# Mutations in an antibody Fv designed against an AlpA family regulator

The target is an AlpA family transcriptional regulator from Burkholderiales.

Target sequence: MATHTDTAARVDTAGIAAMLGCTRAHVTDRLTKRPDFPKPFINVSQKMRYWRLGDVQAFLQGKRGTR

Starting Fv, numbered sequentially along each chain: VH: QVQLVQSGAEVKKPGSSVKVSCKASGGTLSSPDVSWVRQAPGQGLEWMGWILIIVDKTNYAQKFQGRVIITADESSNTAYMELNSLKSEDTAVYYCAKGPLIFDSSSPGISIEVSGIWGQGTMVTVSS VL: DIVLTQTPLSLPVSLGDQASISCRSSQSVVNSNGNNYLHWYLQKPGQSPKLLIYKASNRYSGVPDRFSGSGSGTDFTLKISRVEAEDLGVYFCSQTYQGPLLTFGAGTKLELK

Structure prediction before any mutation:
Amino acid sequence: MATHTDTAARVDTAGIAAMLGCTRAHVTDRLTKRPDFPKPFINVSQKMRYWRLGDVQAFLQGKRGTR
Amino acid sequence: QVQLVQSGAEVKKPGSSVKVSCKASGGTLSSPDVSWVRQAPGQGLEWMGWILIIVDKTNYAQKFQGRVIITADESSNTAYMELNSLKSEDTAVYYCAKGPLIFDSSSPGISIEVSGIWGQGTMVTVSS
Amino acid sequence: DIVLTQTPLSLPVSLGDQASISCRSSQSVVNSNGNNYLHWYLQKPGQSPKLLIYKASNRYSGVPDRFSGSGSGTDFTLKISRVEAEDLGVYFCSQTYQGPLLTFGAGTKLELK
């Protein structure tokens, strides 16, 4: 399937940084290294990684391991 | 259903330090931030600083830069605010707060962090 | 820094009155998409602040419809159509336009005549 399906519903590390008001380095060096952070659905290289926006939003809202 | 429970009241001498804890129950502390706000007796609300827990990023109000340290321990679901070099004008109720993260539906890269969940407050009294 | 100026500082009312509280921002708090990053809180005596209105006009969950917010840019108003005893307390406006930096207005005390 195309690597760019749902372009409006995907986000890269720059987009995640913008969502959080932090630097891209915070995202690449800390956030994406967390074991509970969602896996990218497109992972070609460090600079071509995309996540489903809904997965990132759910993670940010605390929908990871709450009892 | 998330609740923030803070440590008990403290009486401190000028020049000392205080560390207030804020424990989340019924949910996770790290979704994704905690703010600290204080209120002197009979006065308004004063923002002290904030931690974005998931990337361990802090920001402090200029007034408190160099005196405040905000940290979080995800394993204990607890945030902390430490205020050093206490003065009598630091006498206040100290609140931790976090809010639902509200995403702007017109711009998915924008989040609005609004403090909708507050701890009960911790009175810190600084006197000789 | 953005300064928020609330008027009046004290607002005596009778139950059932309309009430109107103003918040003026020293700088615009509206972004390019038309979103106003100005919010309203109520602090009842002995309690923590509670969120009432976010983004100028949106009622938070569980807030009665007698509360309404309006305004854009620099001038904002909170209205209460019929004041009830549970509405008494201090109302604060707050901005997150400069987030993570937050500022609060000085508060407006809504109290009985």
């Amino acid at each position: 399937m195309a690597t760019h399906t749902d372009t409006a519903a995907r986000v890269d590390t720059a987009g995640i940084a913008a969502m959080l008001g932090c630097t891209r380095a915070h995202v690449t060096d800390r956030l994406t290294k967390r074991p509970d952070f969602p896996k990218p659905f497109i992972n070609v290289s460090q600079k071509m990684r995309y996540w489903r926006l809904g997965d990132v939003q759910a993670f940010l809202q605390g929908k990871r391991g709450t009892r | 259903q998330v609740q923030l429970v803070q440590s008990g009241a403290e009486v401190k001498k000028p020049g000392s330090s205080v560390k207030v804890s804020c424990k989340a129950s019924g949910g996770t502390l790290s979704s994704p931030d905690v703010s600290w706000v204080r209120q002197a007796p009979g006065q308004g609300l004063e923002w002290m600083g904030w931690i974005l827990i998931i990337v361990d990023k802090t920001n402090y109000a200029q007034k408190f830069q160099g005196r405040v340290i905000i940290t979080a321990d995800e394993s204990s679901n607890t945030a902390y605010m430490e205020l050093n070099s206490l003065k009598s004008e630091d006498t206040a109720v100290y609140y931790c707060a976090k809010g639902p993260l509200i995403f702007d539906s017109s711009s998915p890269g924008i989040s609005i962090e609004v403090s909708g969940i507050w701890g009960q407050g911790t009175m810190v009294t600084v006197s000789s | 820094d953005i300064v928020l100026t609330q008027t009046p500082l004290s607002l005596p009312v009778s139950l059932g009155d309309q009430a109107s509280i103003s918040c003026r921002s020293s700088q615009s708090v509206v972004n390019s998409n038309g979103n106003n990053y100005l919010h309203w809180y109520l602090q009842k005596p002995g309690q923590s602040p509670k969120l009432l209105i976010y983004k100028a006009s949106n009622r938070y969950s569980g807030v009665p419809d007698r509360f309404s917010g309006s305004g854009s840019g620099t001038d904002f108003t909170l209205k209460i159509s019929r004041v009830e005893a549970e509405d008494l307390g201090v109302y604060f406006c707050s901005q997150t336009y400069q987030g993570p930096l937050l500022t609060f207005g000085a508060g407006t005390k809504l109290e009985l005549k």

All structures and binding effects are computed predictions, not measurements.

## Heavy I54V + light L102E

In complex with the target, the heavy I54V + light L102E mutant is predicted to gain greatly in affinity, and it becomes the baseline. In CDR-H2, heavy Ile54 packs against target Leu20, Leu31, Arg34 and Phe59, whereas Val54 retains only Leu31 and Phe59. The smaller side chain may fit this largely hydrophobic site more easily. Light position 102 makes no stable contact as Leu or Glu, but its contribution cannot be excluded.

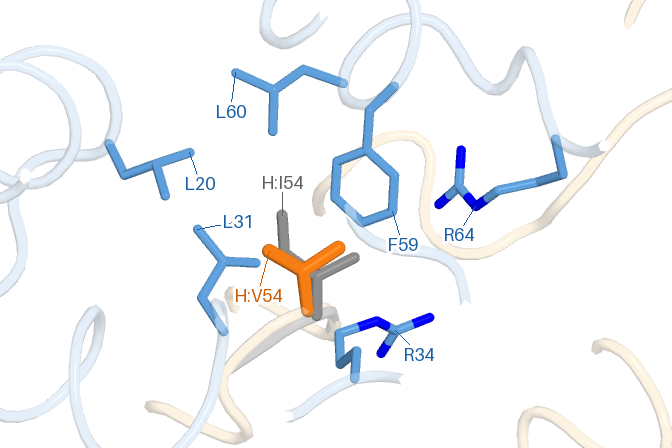
Heavy I54V near target Leu20, Leu31, Arg34 and Phe59, with the old side chain gray, the new one orange and target residues blue. Each close-up shows one of several predicted models, with close polar atoms joined by dashes; the discussion ignores those that don't recur across predictions.

## Heavy G109Y + light Y60F

For heavy G109Y + light Y60F, predicted binding holds about level, and the baseline stays. Heavy Gly109 in CDR-H3 only grazes target Leu53, while Tyr109 packs against Val11 and Leu53 and hydrogen-bonds to the Arg10 backbone. Loss of the hydrogen bond from heavy Ser30 to target Arg64 may offset these gains. Light position 60 has no stable contact in either form.

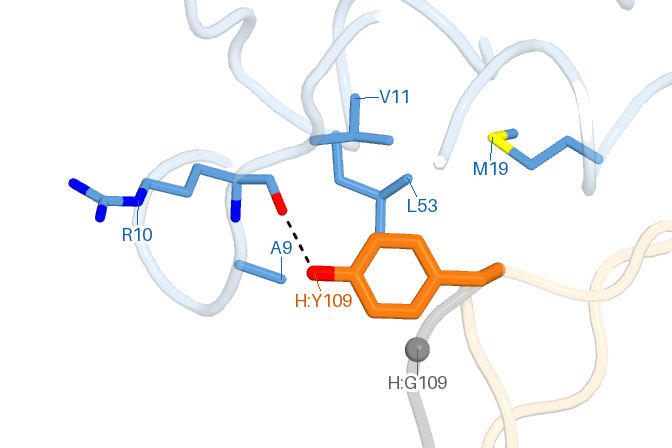
Heavy G109Y near target Arg10, Val11 and Leu53, with the old binder superposed on the new pose.

## Heavy V54L + G109N

Modeling suggests that heavy V54L + G109N greatly loosens binding relative to the baseline. No reliable pose emerges, so the new contacts are unknown. Leucine may fit poorly where Val54 meets target Leu31 and Phe59, although replacing the flexible heavy Gly109 could also be responsible.

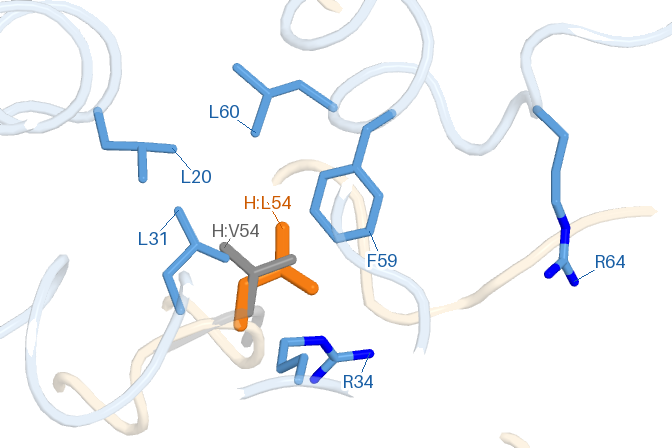
Heavy V54L near target Leu20, Leu31 and Phe59.

## Heavy V55I

Here heavy V55I is examined. Predicted binding is diminished, and the mutation is dropped. Like Val55, Ile55 packs against target His26, Arg30 and Leu31 and forms a backbone hydrogen bond to Arg30; it also reaches Cys22. Heavy Val54 gains contact with target Arg34, but heavy Leu52 loses Cys22 and heavy Asp56 loses its backbone bond to Arg30. The extra methylene group may displace the neighboring loop residues.

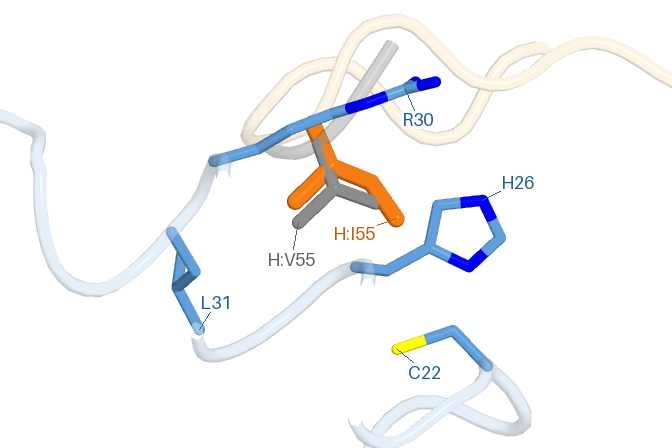
Heavy V55I near target Cys22, His26, Arg30 and Leu31.

## Heavy E113R

The heavy E113R variant is predicted to be strongly affinity-enhancing and becomes the baseline. Glu113 in CDR-H3 merely brushes target Gln61, whereas Arg113 hydrogen-bonds to the Leu20 backbone. The pose shifts: heavy Val54, Val55 and Leu101 gain packing against target Leu20, Cys22 and Leu60, respectively, while heavy Ile110 leaves Met19. The benefit may reflect this reseating, or removal of an unpaired carboxylate, as much as the new bond.

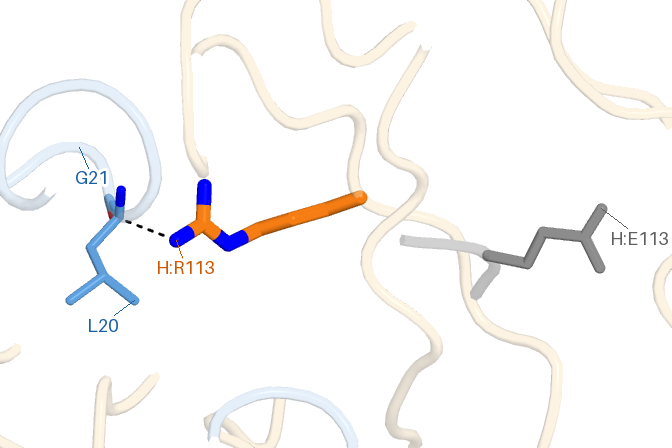
Heavy E113R near target Leu20 and Gly21, with the old binder superposed on the new pose.

## Heavy V55A + L101F + S111T

With heavy V55A + L101F + S111T, computed binding worsens sharply, and none is kept. Ala55 gives up valine's packing against target Cys22, His26, Arg30 and Leu31 and its backbone bond to Arg30. Heavy Phe101 adds contacts with target Leu20 and Gln61, and heavy Thr111 adds packing on Met19. These gains apparently cannot compensate, perhaps because alanine is too short to fill its site.

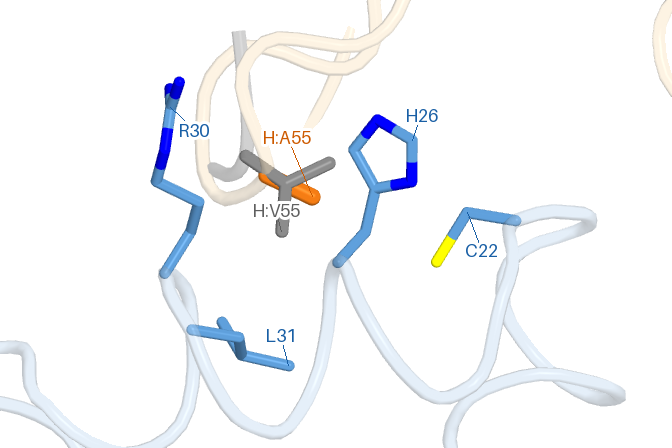
Heavy V55A near target Cys22, His26, Arg30 and Leu31.

## Heavy S30T + S31R + S106D

The model suggests that heavy S30T + S31R + S106D binds far more loosely than the baseline. In CDR-H1, Thr30 loses serine's hydrogen bonding to target Arg64. Heavy Arg31 trades packing on target Gln61 for contacts around Phe59 and a salt bridge with Asp36, but lies near the like-charged Arg34. Repulsion and the lost bonding may both contribute. Heavy position 106 remains without stable contact.

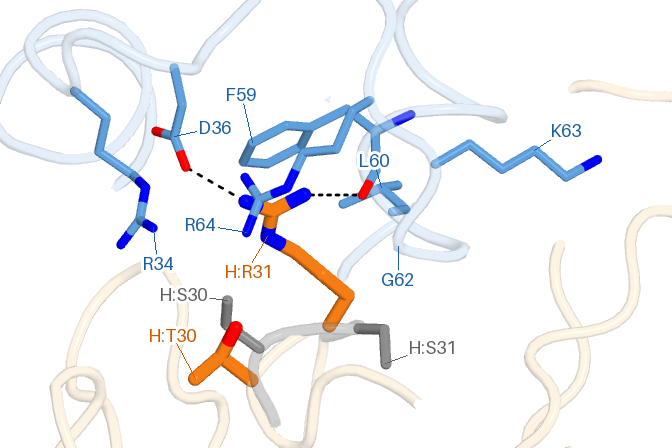
Heavy S31R and S30T near target Arg34, Asp36, Phe59 and Arg64.

## Heavy I53E + S111G

Heavy I53E + S111G is examined next. Predicted binding is greatly diminished, so the baseline stands. Glu53 loses isoleucine's marginal contact with target Arg34, and heavy Gly111 lacks the hydroxyl that bonded to the target Met19 backbone. Heavy Pro32, Leu52 and Val54 also lose packing, suggesting a wider disturbance of the loops.

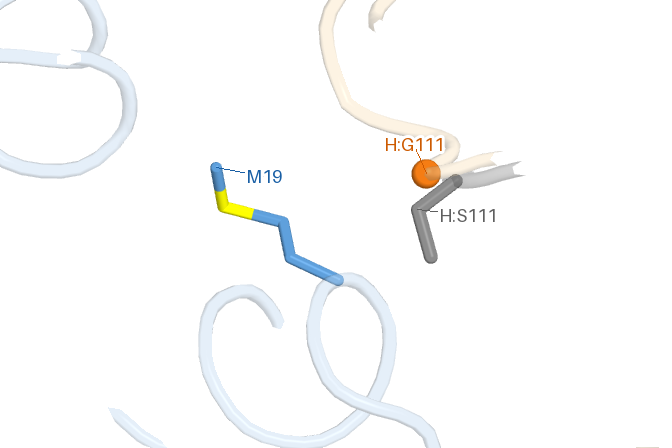
Heavy S111G beside target Met19.

## Heavy V54D + S106Q + P108Q

The heavy V54D + S106Q + P108Q variant is predicted to be strongly affinity-reducing and is discarded. Its pose is uncertain. In the baseline, heavy Val54 lies against target Leu20, Leu31 and Phe59, where burying a carboxylate would probably be costly. P108Q also removes a rigid residue that packs on target Leu53, while heavy Ser106 has no stable contact to lose.

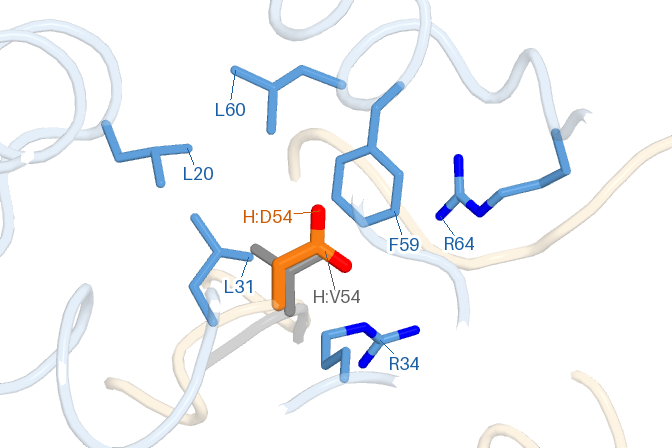
Heavy V54D superposed on the earlier pose, near target Leu20, Leu31 and Phe59.

## Heavy G109Y + S111A + R113F

For heavy G109Y + S111A + R113F, predicted binding improves, giving a new baseline. Tyr109 turns glycine's glancing contacts into packing against target Arg10, Val11 and Leu53, with hydrogen bonds to the Ala8 and Arg10 backbones. Heavy Ala111 and Phe113 exchange hydrogen bonds to the target backbone for packing on Met19 and Leu20, respectively. Nonpolar cover plausibly suits these two hydrophobic residues. No single mutation can be credited, and Tyr109 brought no net gain in its earlier pairing.

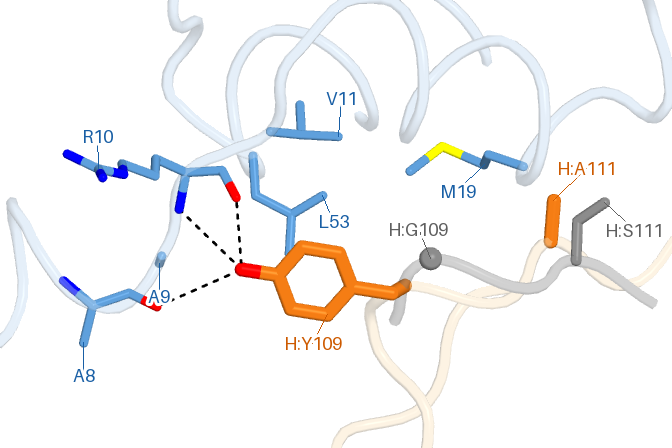
Heavy G109Y and S111A near target Ala8, Arg10, Val11, Met19 and Leu53.

## Heavy V55N + Y109H

The modeled complex suggests that heavy V55N + Y109H loosens binding considerably, and neither mutation is retained. Asn55 keeps the backbone bond to target Arg30 but no longer packs against it, and places a polar amide beside Leu31. Heavy His109 still reaches target Val11 and Leu53 but loses the hydrogen bond to Ala8. Both sites may prefer their previous, more hydrophobic occupants.

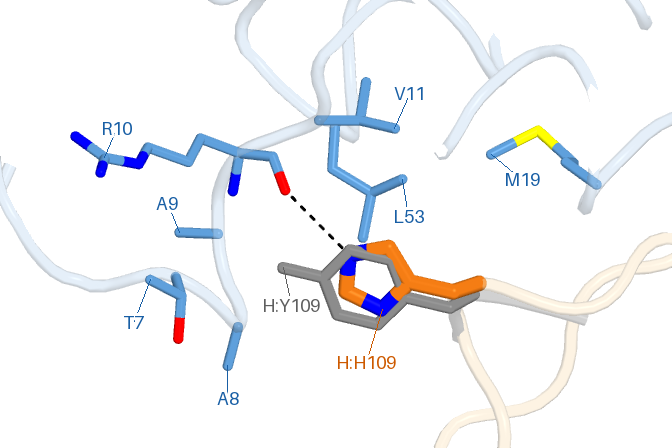
Heavy Y109H near target Ala8, Arg10, Val11 and Leu53.

## Heavy W50F + Y109I + A111W

Here the mutant is heavy W50F + Y109I + A111W. Computed binding is much diminished, leaving the baseline unchanged. Ile109 packs on target Met19 and Leu53 but cannot supply tyrosine's hydrogen bonds to Ala8 and Arg10, a plausible cost. Heavy Trp111 extends from target Met19 to Leu20, possibly crowding the site, and heavy Phe50 loses tryptophan's faint contact with Leu20.

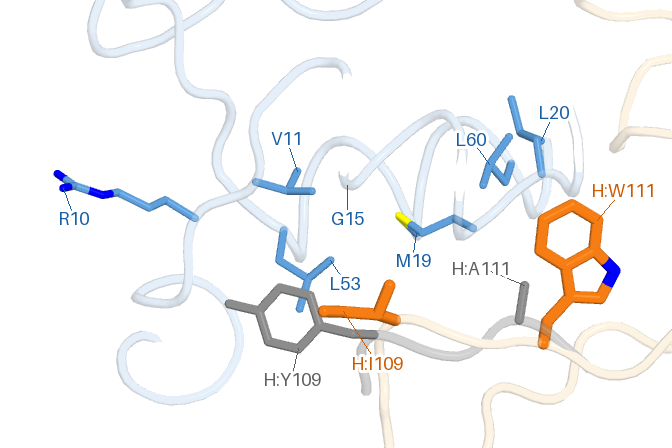
Heavy Y109I and A111W near target Arg10, Val11, Met19, Leu20 and Leu53.

## Heavy I53L

Heavy I53L is predicted to be an affinity-reducing change and is not kept. Both isomers only skim target Arg34, so direct contacts do not explain the result. Heavy Thr28 loses its packing on target Gly62, hinting at an indirect effect on loop shape.

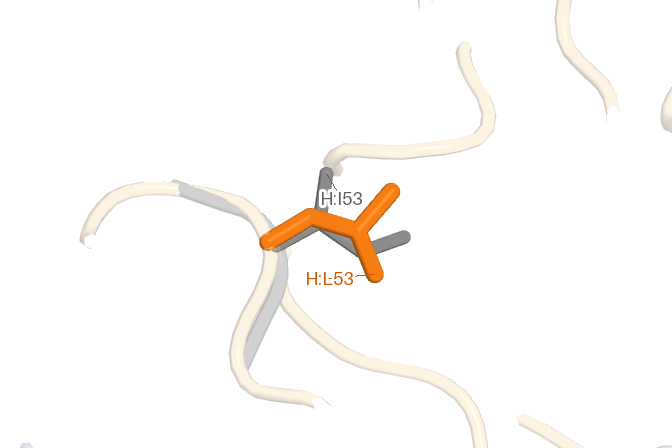
Heavy I53L, with no target residue close enough to be drawn.

## Heavy L52E + F103Q

With heavy L52E + F103Q, predicted binding worsens greatly, and the baseline is retained. The mutant cannot be placed with confidence. Heavy Leu52 ordinarily packs on target Leu20, and heavy Phe103 spans target Met19, Gln57 and Gln61. Making both polar probably removes hydrophobic support from CDR-H2 and CDR-H3 at once.

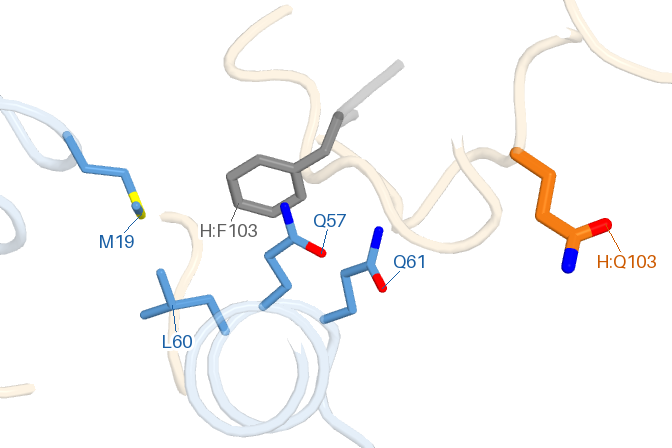
Heavy F103Q superposed on the earlier pose, near target Met19, Gln57 and Gln61.

## Heavy S30R + F103Y + Y109L

Modeling suggests that heavy S30R + F103Y + Y109L greatly weakens binding relative to the baseline. Arg30 forms a salt bridge with target Asp36 but approaches Arg34, as heavy Arg31 did. In a shifted pose, heavy Tyr103 retains only target Met19, and heavy Leu109 only Leu53. Contacts gained elsewhere seem insufficient to replace the lost aromatic packing and hydrogen bonds.

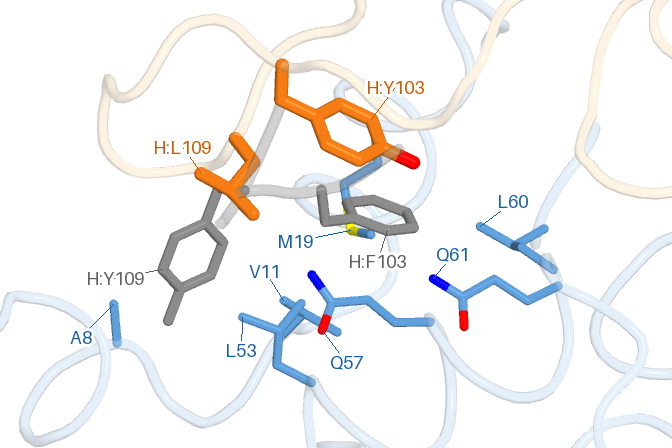
Heavy Y109L and F103Y near target Val11, Met19, Leu53, Gln57 and Gln61.

## Heavy I53V + D56E + F103D

Here heavy I53V + D56E + F103D is examined. Predicted binding is severely diminished, and the mutant is set aside without a dependable pose. Asp103 replaces the ring that lay against target Met19, Gln57 and Gln61 with a short, charged group, a likely liability. The other mutations alter CDR-H2, where heavy Asp56 bonds through its backbone to target Arg30, and may contribute.

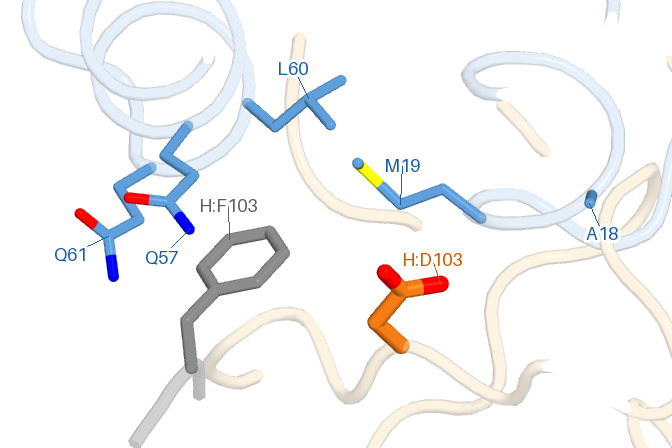
Heavy F103D superposed on the earlier pose, near target Met19, Gln57 and Gln61.

## Heavy P32L + D56S

The heavy P32L + D56S variant is predicted to lose much affinity and is not adopted. Ser56 preserves the backbone bond to target Arg30, but heavy Leu32 hardly reaches target Leu60, on which proline packed. Heavy Thr28 and Ser31 also lose target Gly62 and Gln61, suggesting that proline helps shape CDR-H1.

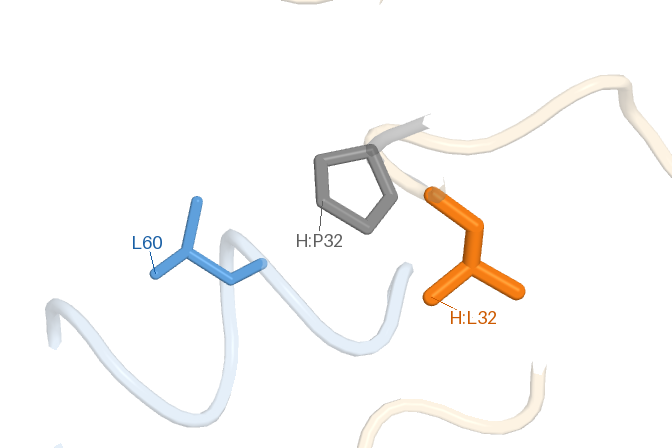
Heavy P32L beside target Leu60.

## Final design and target preferences

The best design carries heavy I54V + G109Y + S111A + E113F and light L102E. It has a confidently modeled interface and is predicted to bind far better than the starting Fv.

Final sequence: VH: QVQLVQSGAEVKKPGSSVKVSCKASGGTLSSPDVSWVRQAPGQGLEWMGWILIVVDKTNYAQKFQGRVIITADESSNTAYMELNSLKSEDTAVYYCAKGPLIFDSSSPYIAIFVSGIWGQGTMVTVSS VL: DIVLTQTPLSLPVSLGDQASISCRSSQSVVNSNGNNYLHWYLQKPGQSPKLLIYKASNRYSGVPDRFSGSGSGTDFTLKISRVEAEDLGVYFCSQTYQGPLETFGAGTKLELK

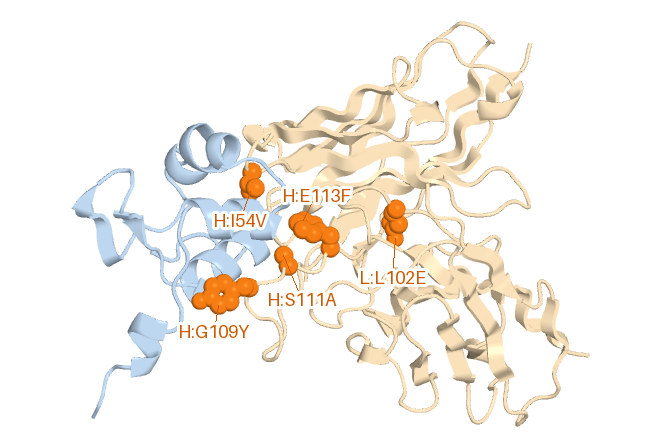
The final complex, with the target pale blue, the binder pale orange and side chains that differ from the start as orange spheres.

The predictions favor a largely hydrophobic interface carried by the heavy chain. In CDR-H2, they favor Leu52 against target Leu20, and compact valines at 54 and 55 against target Leu31, Phe59, His26 and Arg30. The backbones of heavy Val55 and Asp56 bond to target Arg30, while framework Glu74 pairs with target Arg34. Heavy Ile53 and Pro32 appear worth preserving, possibly for loop shape.

In CDR-H3, the favored combination places Leu101 on target Leu60, Phe103 across Met19, Gln57 and Gln61, and Pro108 on Leu53. Heavy Tyr109 supplies both a ring for packing and a hydroxyl for the target's N-terminal backbone, while small Ala111 and aromatic Phe113 cover target Met19 and Leu20.

The predictions disfavor glutamate at heavy 113, isoleucine at 55 and leucine at 53. Less certainly, because the mutations came in groups, they argue against polar residues at heavy 52, 54, 55 and 103, alanine at 55, and arginine at heavy 30 or 31 near target Arg34. Added contacts alone are a poor guide, since they often come with losses elsewhere.